Design review of a minibinder against a Crp/Fnr family regulator

The target is a Crp/Fnr family transcriptional regulator from Chloroflexota, possibly a single domain of it.

Target sequence: MIRTEPNLCSTDLRLHILHGVPFFASLEHAQIEEINRQFHEKGFEPGDYLTFAGDPADSLFIIAEGRVKLLRHTAAGKDVMLDLLIPGEFFGGLSTSSESSYLETAQALTSVCALTISREGFRAILNQYPTVGMQVLDLVTARLEAAHDTIHQLSAQTAEQRIAATLLTLAAKLGEPHEVGLLIQTPLSRDELAELTATTPETASRVISQFQRDGWIATGRQWIALTDPEALRQTAEMEA

Starting binder sequence: SNEEIRKEFEEAKKIKDRKKRLLALWRVQSNFKRKYGEKYGNLMPMRIAQKFGYSPRALFSPDGLEKIIEKMLEEYS

Modelled complex:
């Protein structure tokens, strides 16, 4: 269900976001203006689902405003958060195959404005601008390599390593310099942090408390500040 | 202009304390994103890391972030 005001995605915001999409990096401003007309805005309220895993992957989504979590439902009923997407990032169907399905469920964490394009519309862009297709290939290859690296590391990483790595990933996306360190302002609960790190809420809470005691982070209700990012990096890179 | 950002970058590199240097370099990166984000998007540092084979975690050491900022100044200005 789509419930947004039309002016959440102004024309200026749409063009700004499209310029920042990695596979559009080779396009000039006039070309971005042209493809913008093929995108449609959709709005979502916190908690709304943008897509469900297993549904036909009819559309590609680009986040223009707000934050979206990607998750996978397990057979045990526990959700695993695979990623937290910010403006300029995308998800959904890149395949031209009519039989593809979404791999993840996407849920709005905040109010969201997303730009959507149909599979057919994206194919038309790929046909018109073959350099976009080459950029998509490079991006997908890089994502595949990262996924393979993650699979190889899962059994060797401790909860401390996974949580430190996740905090650094969030800081890379959302961090702002602040007097006390790198400030991450996002509404992530300890349950959601556990989902994102493949740990339990009890374990996530314990490790966060440990990092606080060590002076590596500070926390508040809806924020985390990295007061010693180098120590977190060293932890994330430590061999088990 | 790039002149102000380059001046800030050169001043940040002179800071001896690693934590303060890293934070100052993050301010340089943030100012770059503020100035050029409309044209190039706000994910420029991560795109640079990917393009040049740097670890994404290079953002969290002074030496690594210095390399990323140098490449950003070459690629996007």
């Amino acid at each position: 269900m789509i419930r947004t005001e039309p002016n959440l995605c102004s024309t200026d915001l749409r063009l700004h976001i499209l310029h920042g999409v990695p596979f559009f990096a080779s396009l000039e401003h006039a070309q971005i203006e042209e493809i913008n007309r093929q995108f449609h805005e959709k709005g979502f309220e916190p908690g709304d689902y943008l897509t469900f895993a297993g549904d036909p992957a009819d559309s590609l989504f680009i986040i223009a405003e707000g934050r979206v979590k990607l998750l996978r439902h397990t057979a045990a009923g526990k959700d695993v958060m695979l990623d937290l997407l910010i403006p300029g990032e995308f998800f959904g169907g890149l395949s031209t195959s009519s039989e593809s399905s979404y791999l993840e469920t996407a849920q709005a964490l905040t109010s969201v404005c997303a730009l959507t394009i149909s599979r057919e519309g994206f194919r038309a862009i790929l046909n018109q601008y073959p350099t976009v297709g080459m950029q998509v290939l490079d991006l997908v290859t890089a994502r595949l390599e990262a996924a393979h690296d993650t699979i190889h590391q899962l059994s060797a990483q401790t909860a401390e390593q996974r949580i430190a790595a996740t905090l650094l990933t969030l800081a890379a996306k959302l961090g702002e310099p602040h007097e006390v360190g790198l400030l991450i302002q996002t509404p992530l609960s300890r349950d959601e942090l556990a989902e994102l790190t493949a740990t339990t809420p009890e374990t996530a809470s314990r490790v966060i408390s440990q990092f606080q005691r060590d002076g590596w982070i500070a926390t508040g209700r809806q924020w985390i500040a990295l007061t010693d990012p180098e120590a977190l990096r060293q932890t994330a890179e430590m061999e088990a | 202009s790039n002149e102000e950002i380059r001046k800030e970058f050169e001043e940040a590199k002179k800071i001896k304390d690693r934590k303060k240097r890293l934070l100052a370099l993050w301010r340089v990166q943030s100012n770059f994103k503020r100035k050029y984000g409309e044209k190039y998007g706000n994910l420029m540092p991560m795109r640079i890391a990917q393009k040049f084979g740097y670890s994404p975690r290079a953002l969290f050491s002074p030496d690594g972030l210095e390399k990323i900022i140098e490449k950003m100044l070459e690629e996007y200005s």

All structures here are computed models of target and binder together, and every binding outcome is a prediction from them, not a measurement.

1. The first candidate makes the substitutions Leu22Gln and Lys39Leu in the starting binder, which serves as the baseline, and the modelled interface deteriorates. Both positions lie in the binder's second helix. Leu22 rests against target Pro229, while Lys39 has no lasting contact. The candidate cannot be placed reliably, so its new contacts are unknown. A polar amide against a proline ring is a plausible cause, but the two effects cannot be separated.

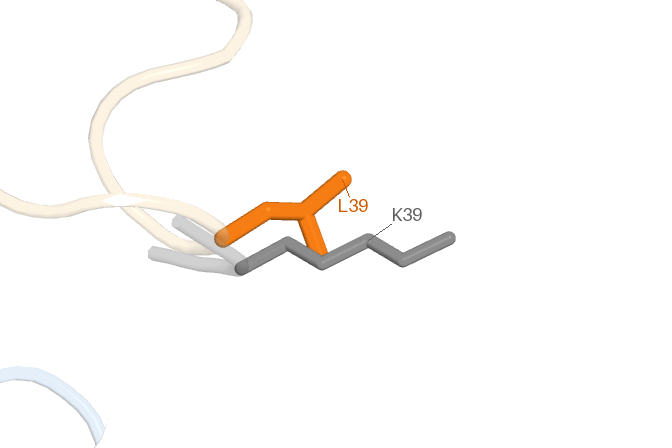
Lys39Leu, with no target residue near enough to draw, in the close-up colours of gray for the old side chain, orange for the new and blue for the target. In every panel, a dashed line is a polar contact in that particular model; only those that persist from model to model count as bonds in the text.

2. Lys19Glu with Leu22Ala is predicted to be very harmful. In the baseline, binder Lys19 lies against target Asp228 and forms a salt bridge with it, next to the contact between binder Leu22 and target Pro229. Glutamate would bring like charges together, and alanine would cover less of the proline. Either could explain why the model finds no dependable placement.

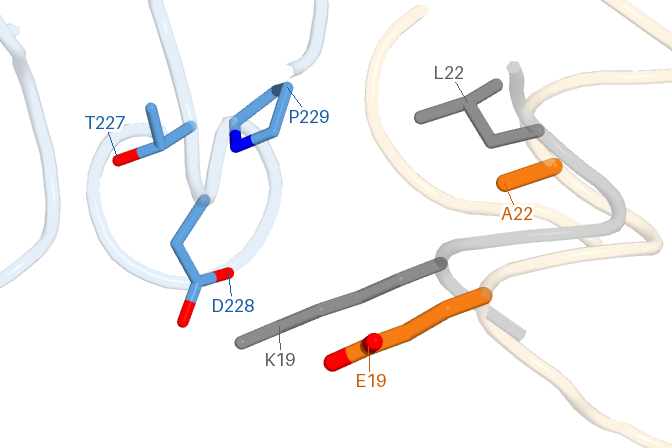
Lys19Glu and Leu22Ala beside target Thr227, Asp228 and Pro229.

3. With Phe60Ser alone, the modelled interface deteriorates sharply. Phe60, in the binder's fourth helix, sits among target Leu168, Ala171, Ala172, Leu182, Pro229 and Arg233, a largely nonpolar pocket. With serine, the binding mode becomes uncertain. A small polar side chain presumably leaves the pocket unfilled, which suggests that the phenyl ring is an anchor.

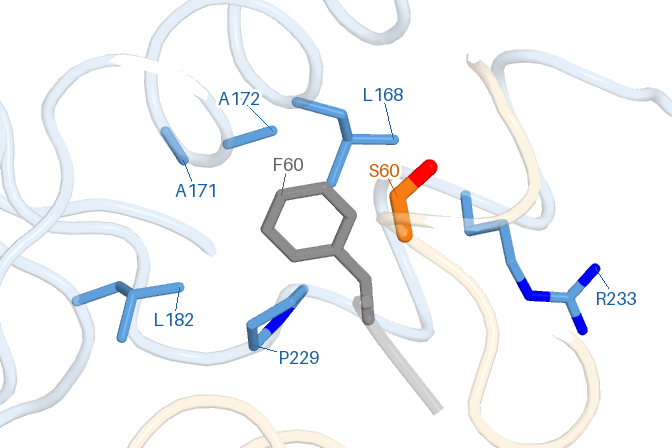
Phe60Ser among target Leu168, Ala171, Ala172, Leu182, Pro229 and Arg233.

4. Leu23Tyr and Arg27Ala, both in the second helix, are together predicted to be harmful. In the baseline, binder Leu23 lies against target Pro177 and Gly181, and binder Arg27 also covers Pro177. The new tyrosine only grazes target His178 and Gly181, the alanine scarcely reaches Pro177, and binder Trp26 loses target Gly175. The pair seems to loosen the fit around the proline, although neither substitution can be blamed individually.

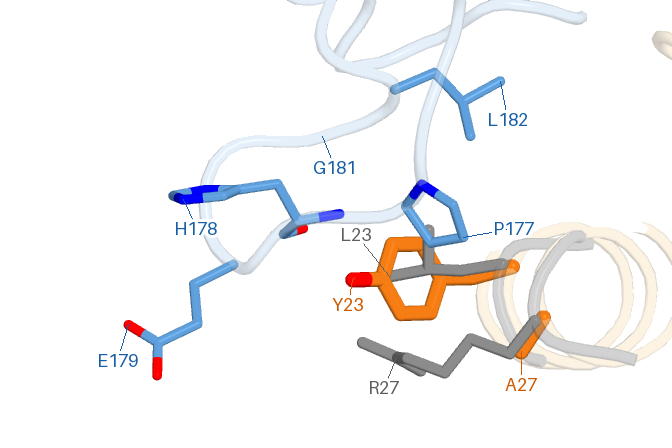
Leu23Tyr and Arg27Ala near target Pro177, His178, Glu179, Gly181 and Leu182.

5. Met46Leu, in the third helix, leaves the modelled interface about as good as before. Methionine brushes target Ala172 and Lys173, whereas leucine settles against Ala172. The backbone of binder Glu38 also gains a hydrogen bond to target His16. Either nonpolar side chain appears acceptable here, and the baseline keeps methionine.

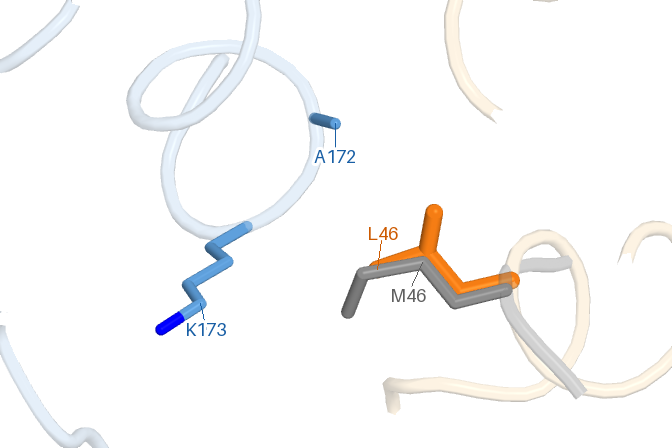
Met46Leu beside target Ala172 and Lys173.

6. The next candidate combines Phe60Leu with Pro62Lys, and the modelled interface deteriorates severely. In the baseline, Phe60 occupies the nonpolar pocket and Pro62, in the binder's fifth helix, lies against target Glu230. No trustworthy arrangement emerges for the candidate. Leucine may be too small to replace the ring, or losing proline may alter the local backbone, so this does not settle whether leucine alone would serve.

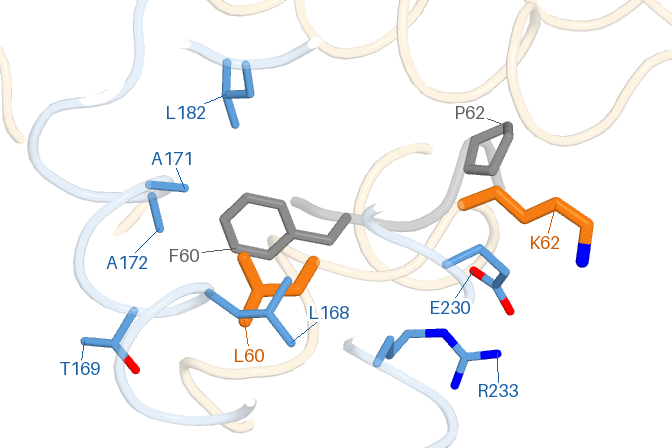
Phe60Leu and Pro62Lys with target Leu168, Ala172, Leu182, Glu230 and Arg233.

7. Pro56Ile with Arg57Tyr, in the fourth helix, is predicted to be very helpful. Pro56 makes no consistent contact, but isoleucine reaches target Ala172. Tyrosine keeps the arginine's contacts with target Leu168, Arg233 and Glu237 and adds Ala236. The likely benefit is broader nonpolar packing near binder Phe60, perhaps helped by removing a positive charge beside target Arg233. The credit belongs to the pair, and this candidate becomes the baseline.

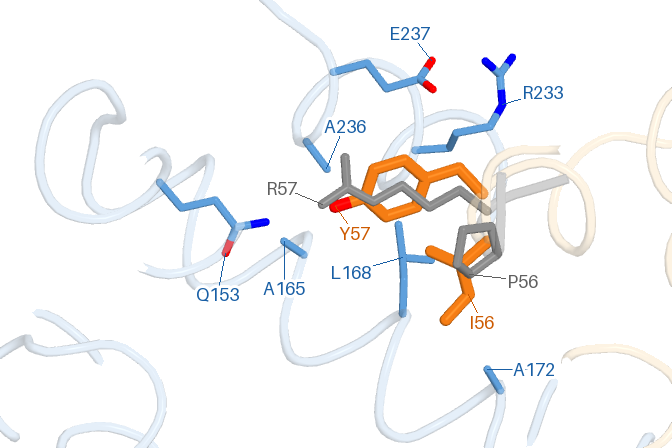
Pro56Ile and Arg57Tyr with target Leu168, Ala172, Arg233, Ala236 and Glu237.

8. Glu38Tyr and Leu59Ile together are predicted to be harmless, with no clear gain. Binder position 38, in the second helix, moves from target His16 to Pro22 and Ala25, while position 59, in the fourth, nearly loses target Ala172. The whole binder shifts. Its Lys19 trades the salt bridge with target Asp228 for a hydrogen bond to the backbone of target Val180, its Leu23 gains target Leu182, and its Trp26 exchanges target Gly175 for Ala172. Gains and losses apparently balance, and neither substitution is kept.

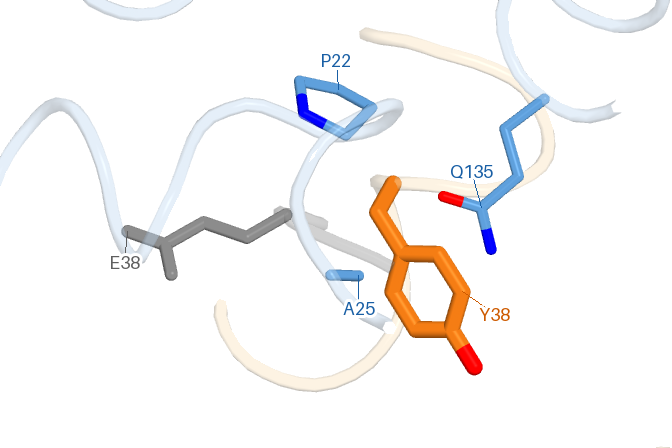
Glu38Tyr near target Pro22, Ala25 and Gln135, with the old binder laid onto the new pose.

9. Under Tyr57Lys, the modelled interface deteriorates greatly. Lysine still meets target Arg233, Ala236 and Glu237 but no longer reaches Leu168, and a new hydrogen bond from binder Ser30 to target Glu176 does not compensate. Since Ile56 remains, this candidate shows that tyrosine matters in its own right. A broad ring probably suits this surface better than a flexible cation, despite the target glutamate nearby.

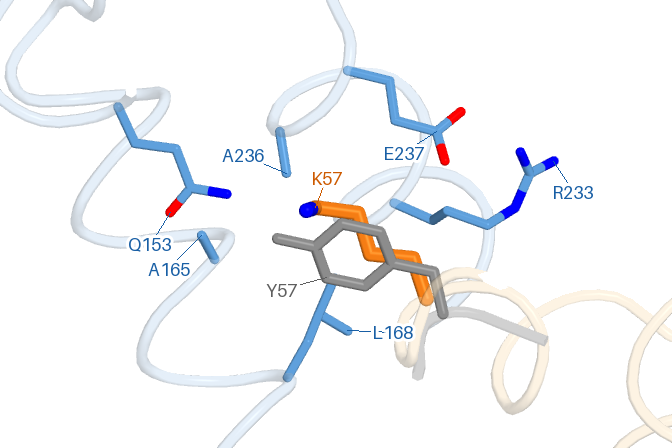
Tyr57Lys with target Leu168, Arg233, Ala236 and Glu237.

10. Ser55His, in the loop before the fourth helix, is predicted to be neutral. Serine skims target Glu237, and histidine finds no regular partner. Binder Ile56 moves from target Ala172 to Thr169, while binder Trp26 and Gln50 lose target Gly175 and Ala142, respectively. Position 55 seems peripheral, and serine stays.

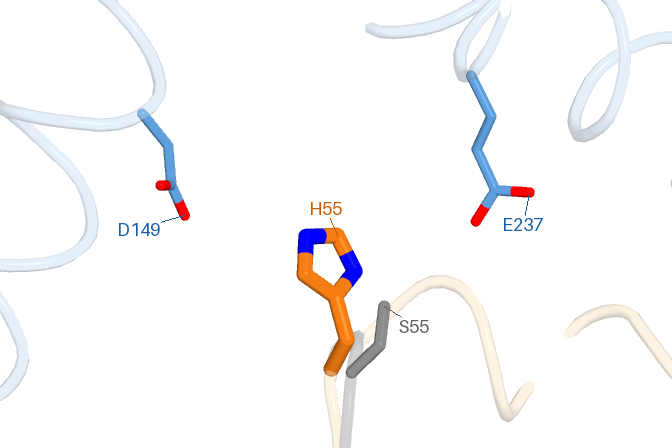
Ser55His near target Asp149 and Glu237.

11. The modelled interface holds steady with Lys39Asn. The lysine's faint contact with target His19 disappears, and asparagine makes no lasting one. Binder Asn42 gains hydrogen bonds to the target backbone at Ala172 and Gly175, and binder Leu23 moves from target Pro177 to Leu182. Binder Glu38 and Gln50 lose target His16 and Ala142, respectively. The side chain at position 39 appears to contribute little directly, and the baseline is unchanged.

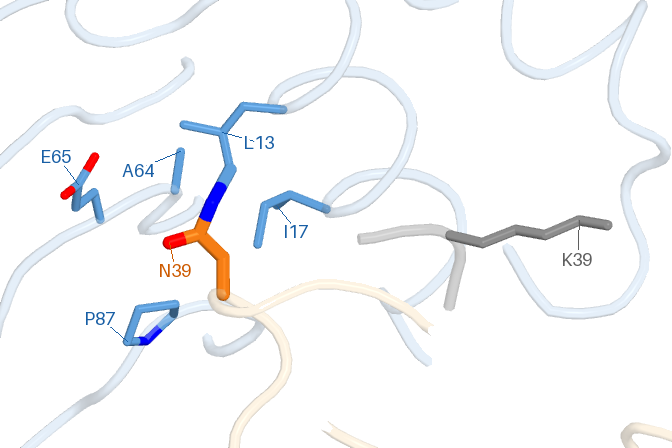
Lys39Asn near target Leu13, Ile17 and Pro87, with the old binder laid onto the new pose.

12. Arg27Met is predicted to be harmless but offers no advantage. Methionine lies against target Pro177 as arginine does. Binder Trp26 joins it there, binder Leu23 shifts from that proline to target Leu182, and binder Ser30 forms a hydrogen bond to target Glu176. Reach therefore seems more useful than charge at position 27, consistent with alanine's poor contact in candidate 4. Arginine is retained.

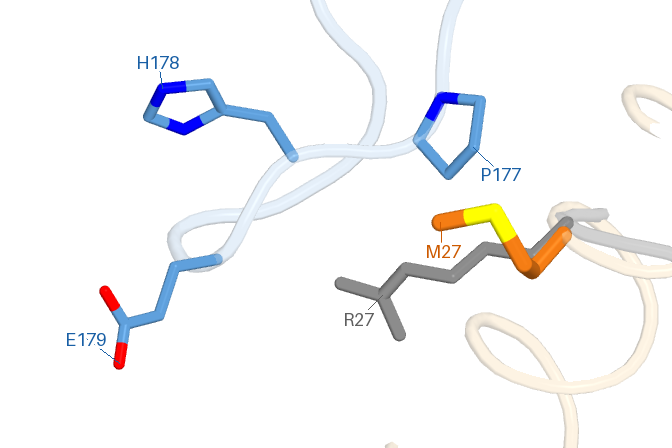
Arg27Met beside target Pro177, His178 and Glu179.

13. With Gly37Glu, in the second helix, the modelled interface improves. Glycine has no stable contact, whereas glutamate lies against target His16 and hydrogen-bonds to it through the binder backbone. Binder Ser30 gains a hydrogen bond to target Glu176, binder Asn42 gains one to the backbone of target Pro87, and binder Met44 meets target Ile86. Binder Trp26 and Gln50 lose target Gly175 and Ala142, respectively. Having a side chain here may both add contact and steady the helix, but nothing shows that the negative charge is needed. This candidate becomes the baseline.

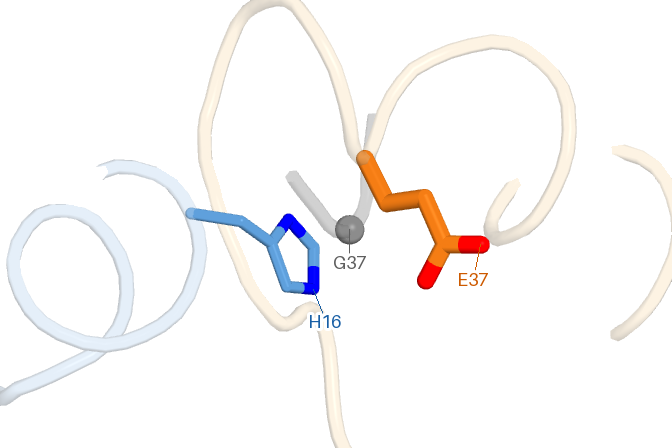
Gly37Glu beside target His16.

14. Trp26Tyr and Tyr40Phe, both in the second helix, are predicted to be harmful in combination. Tyr26 keeps the tryptophan's contact with target Leu182 and adds Pro229, while Phe40 gives up a marginal contact with target His19. Binder Leu23 loses target Pro177, and binder Ser30 loses its hydrogen bond to target Glu176. The smaller ring at position 26 may seat the helix differently, though the lost hydroxyl at position 40 could also contribute.

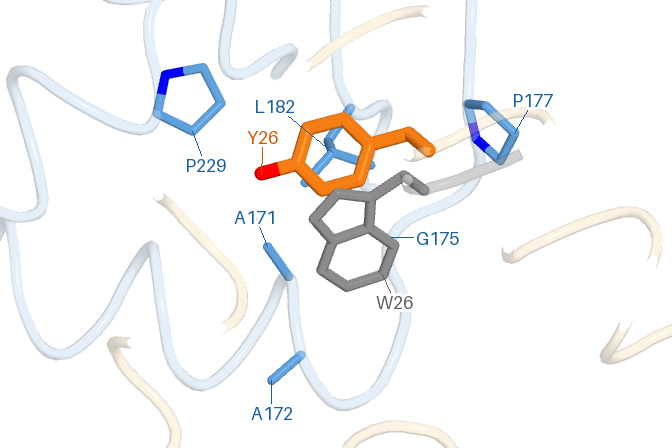
Trp26Tyr with target Gly175, Pro177, Leu182 and Pro229.

15. Tyr57Val with Phe60Asn makes the modelled interface deteriorate drastically. In the baseline, the two binder rings share target Leu168 and Arg233, with Tyr57 extending to Ala236 and Glu237 and Phe60 filling the pocket. Without them, the model cannot position the binder with confidence. Valine is probably too short and asparagine too small and polar, in keeping with candidates 3 and 9.

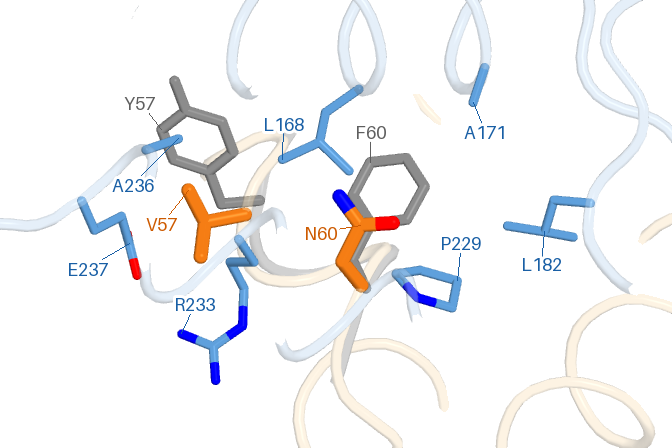
Tyr57Val and Phe60Asn near target Leu168, Leu182, Arg233 and Ala236, with the variant laid onto the baseline's pose.

The best design is candidate 13, which carries Gly37Glu, Pro56Ile and Arg57Tyr. Its interface is modelled with confidence and is predicted to be far better than that of the starting binder.

Final binder sequence: SNEEIRKEFEEAKKIKDRKKRLLALWRVQSNFKRKYEEKYGNLMPMRIAQKFGYSIYALFSPDGLEKIIEKMLEEYS

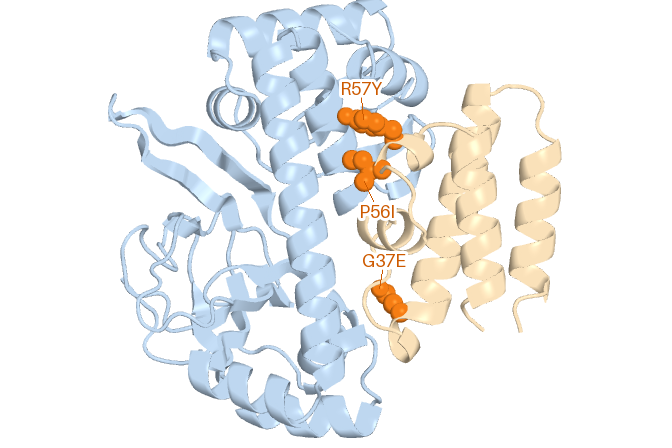
The whole final complex, with the target pale blue, the binder pale orange and the side chains that differ from the start as orange spheres.

Against this target, the predictions favor aromatic rings at binder positions 57 and 60 above all: phenylalanine at 60 in the pocket around target Leu168, Ala172 and Leu182, and tyrosine at 57 spanning target Leu168 to Ala236. Serine at 60 and lysine at 57 are each predicted to be very harmful. Nonpolar side chains at binder positions 46, 56 and 59 suit the surface around target Ala172, although Ile56 is supported only together with Tyr57.

Along the binder's second helix, the predictions favor glutamate over glycine at 37, facing target His16, and accept a long side chain, charged or not, at 27 over target Pro177. They also favor keeping binder Lys19 opposite target Asp228, Leu22 on target Pro229, Leu23 by target Pro177 and Trp26 on target Leu182, though this evidence comes from paired substitutions. An acid facing target Asp228 and a small or polar residue facing target Pro229 are best avoided on the same evidence. Binder positions 38, 39 and 55 appear more tolerant, and new contacts alone do not guarantee a better prediction.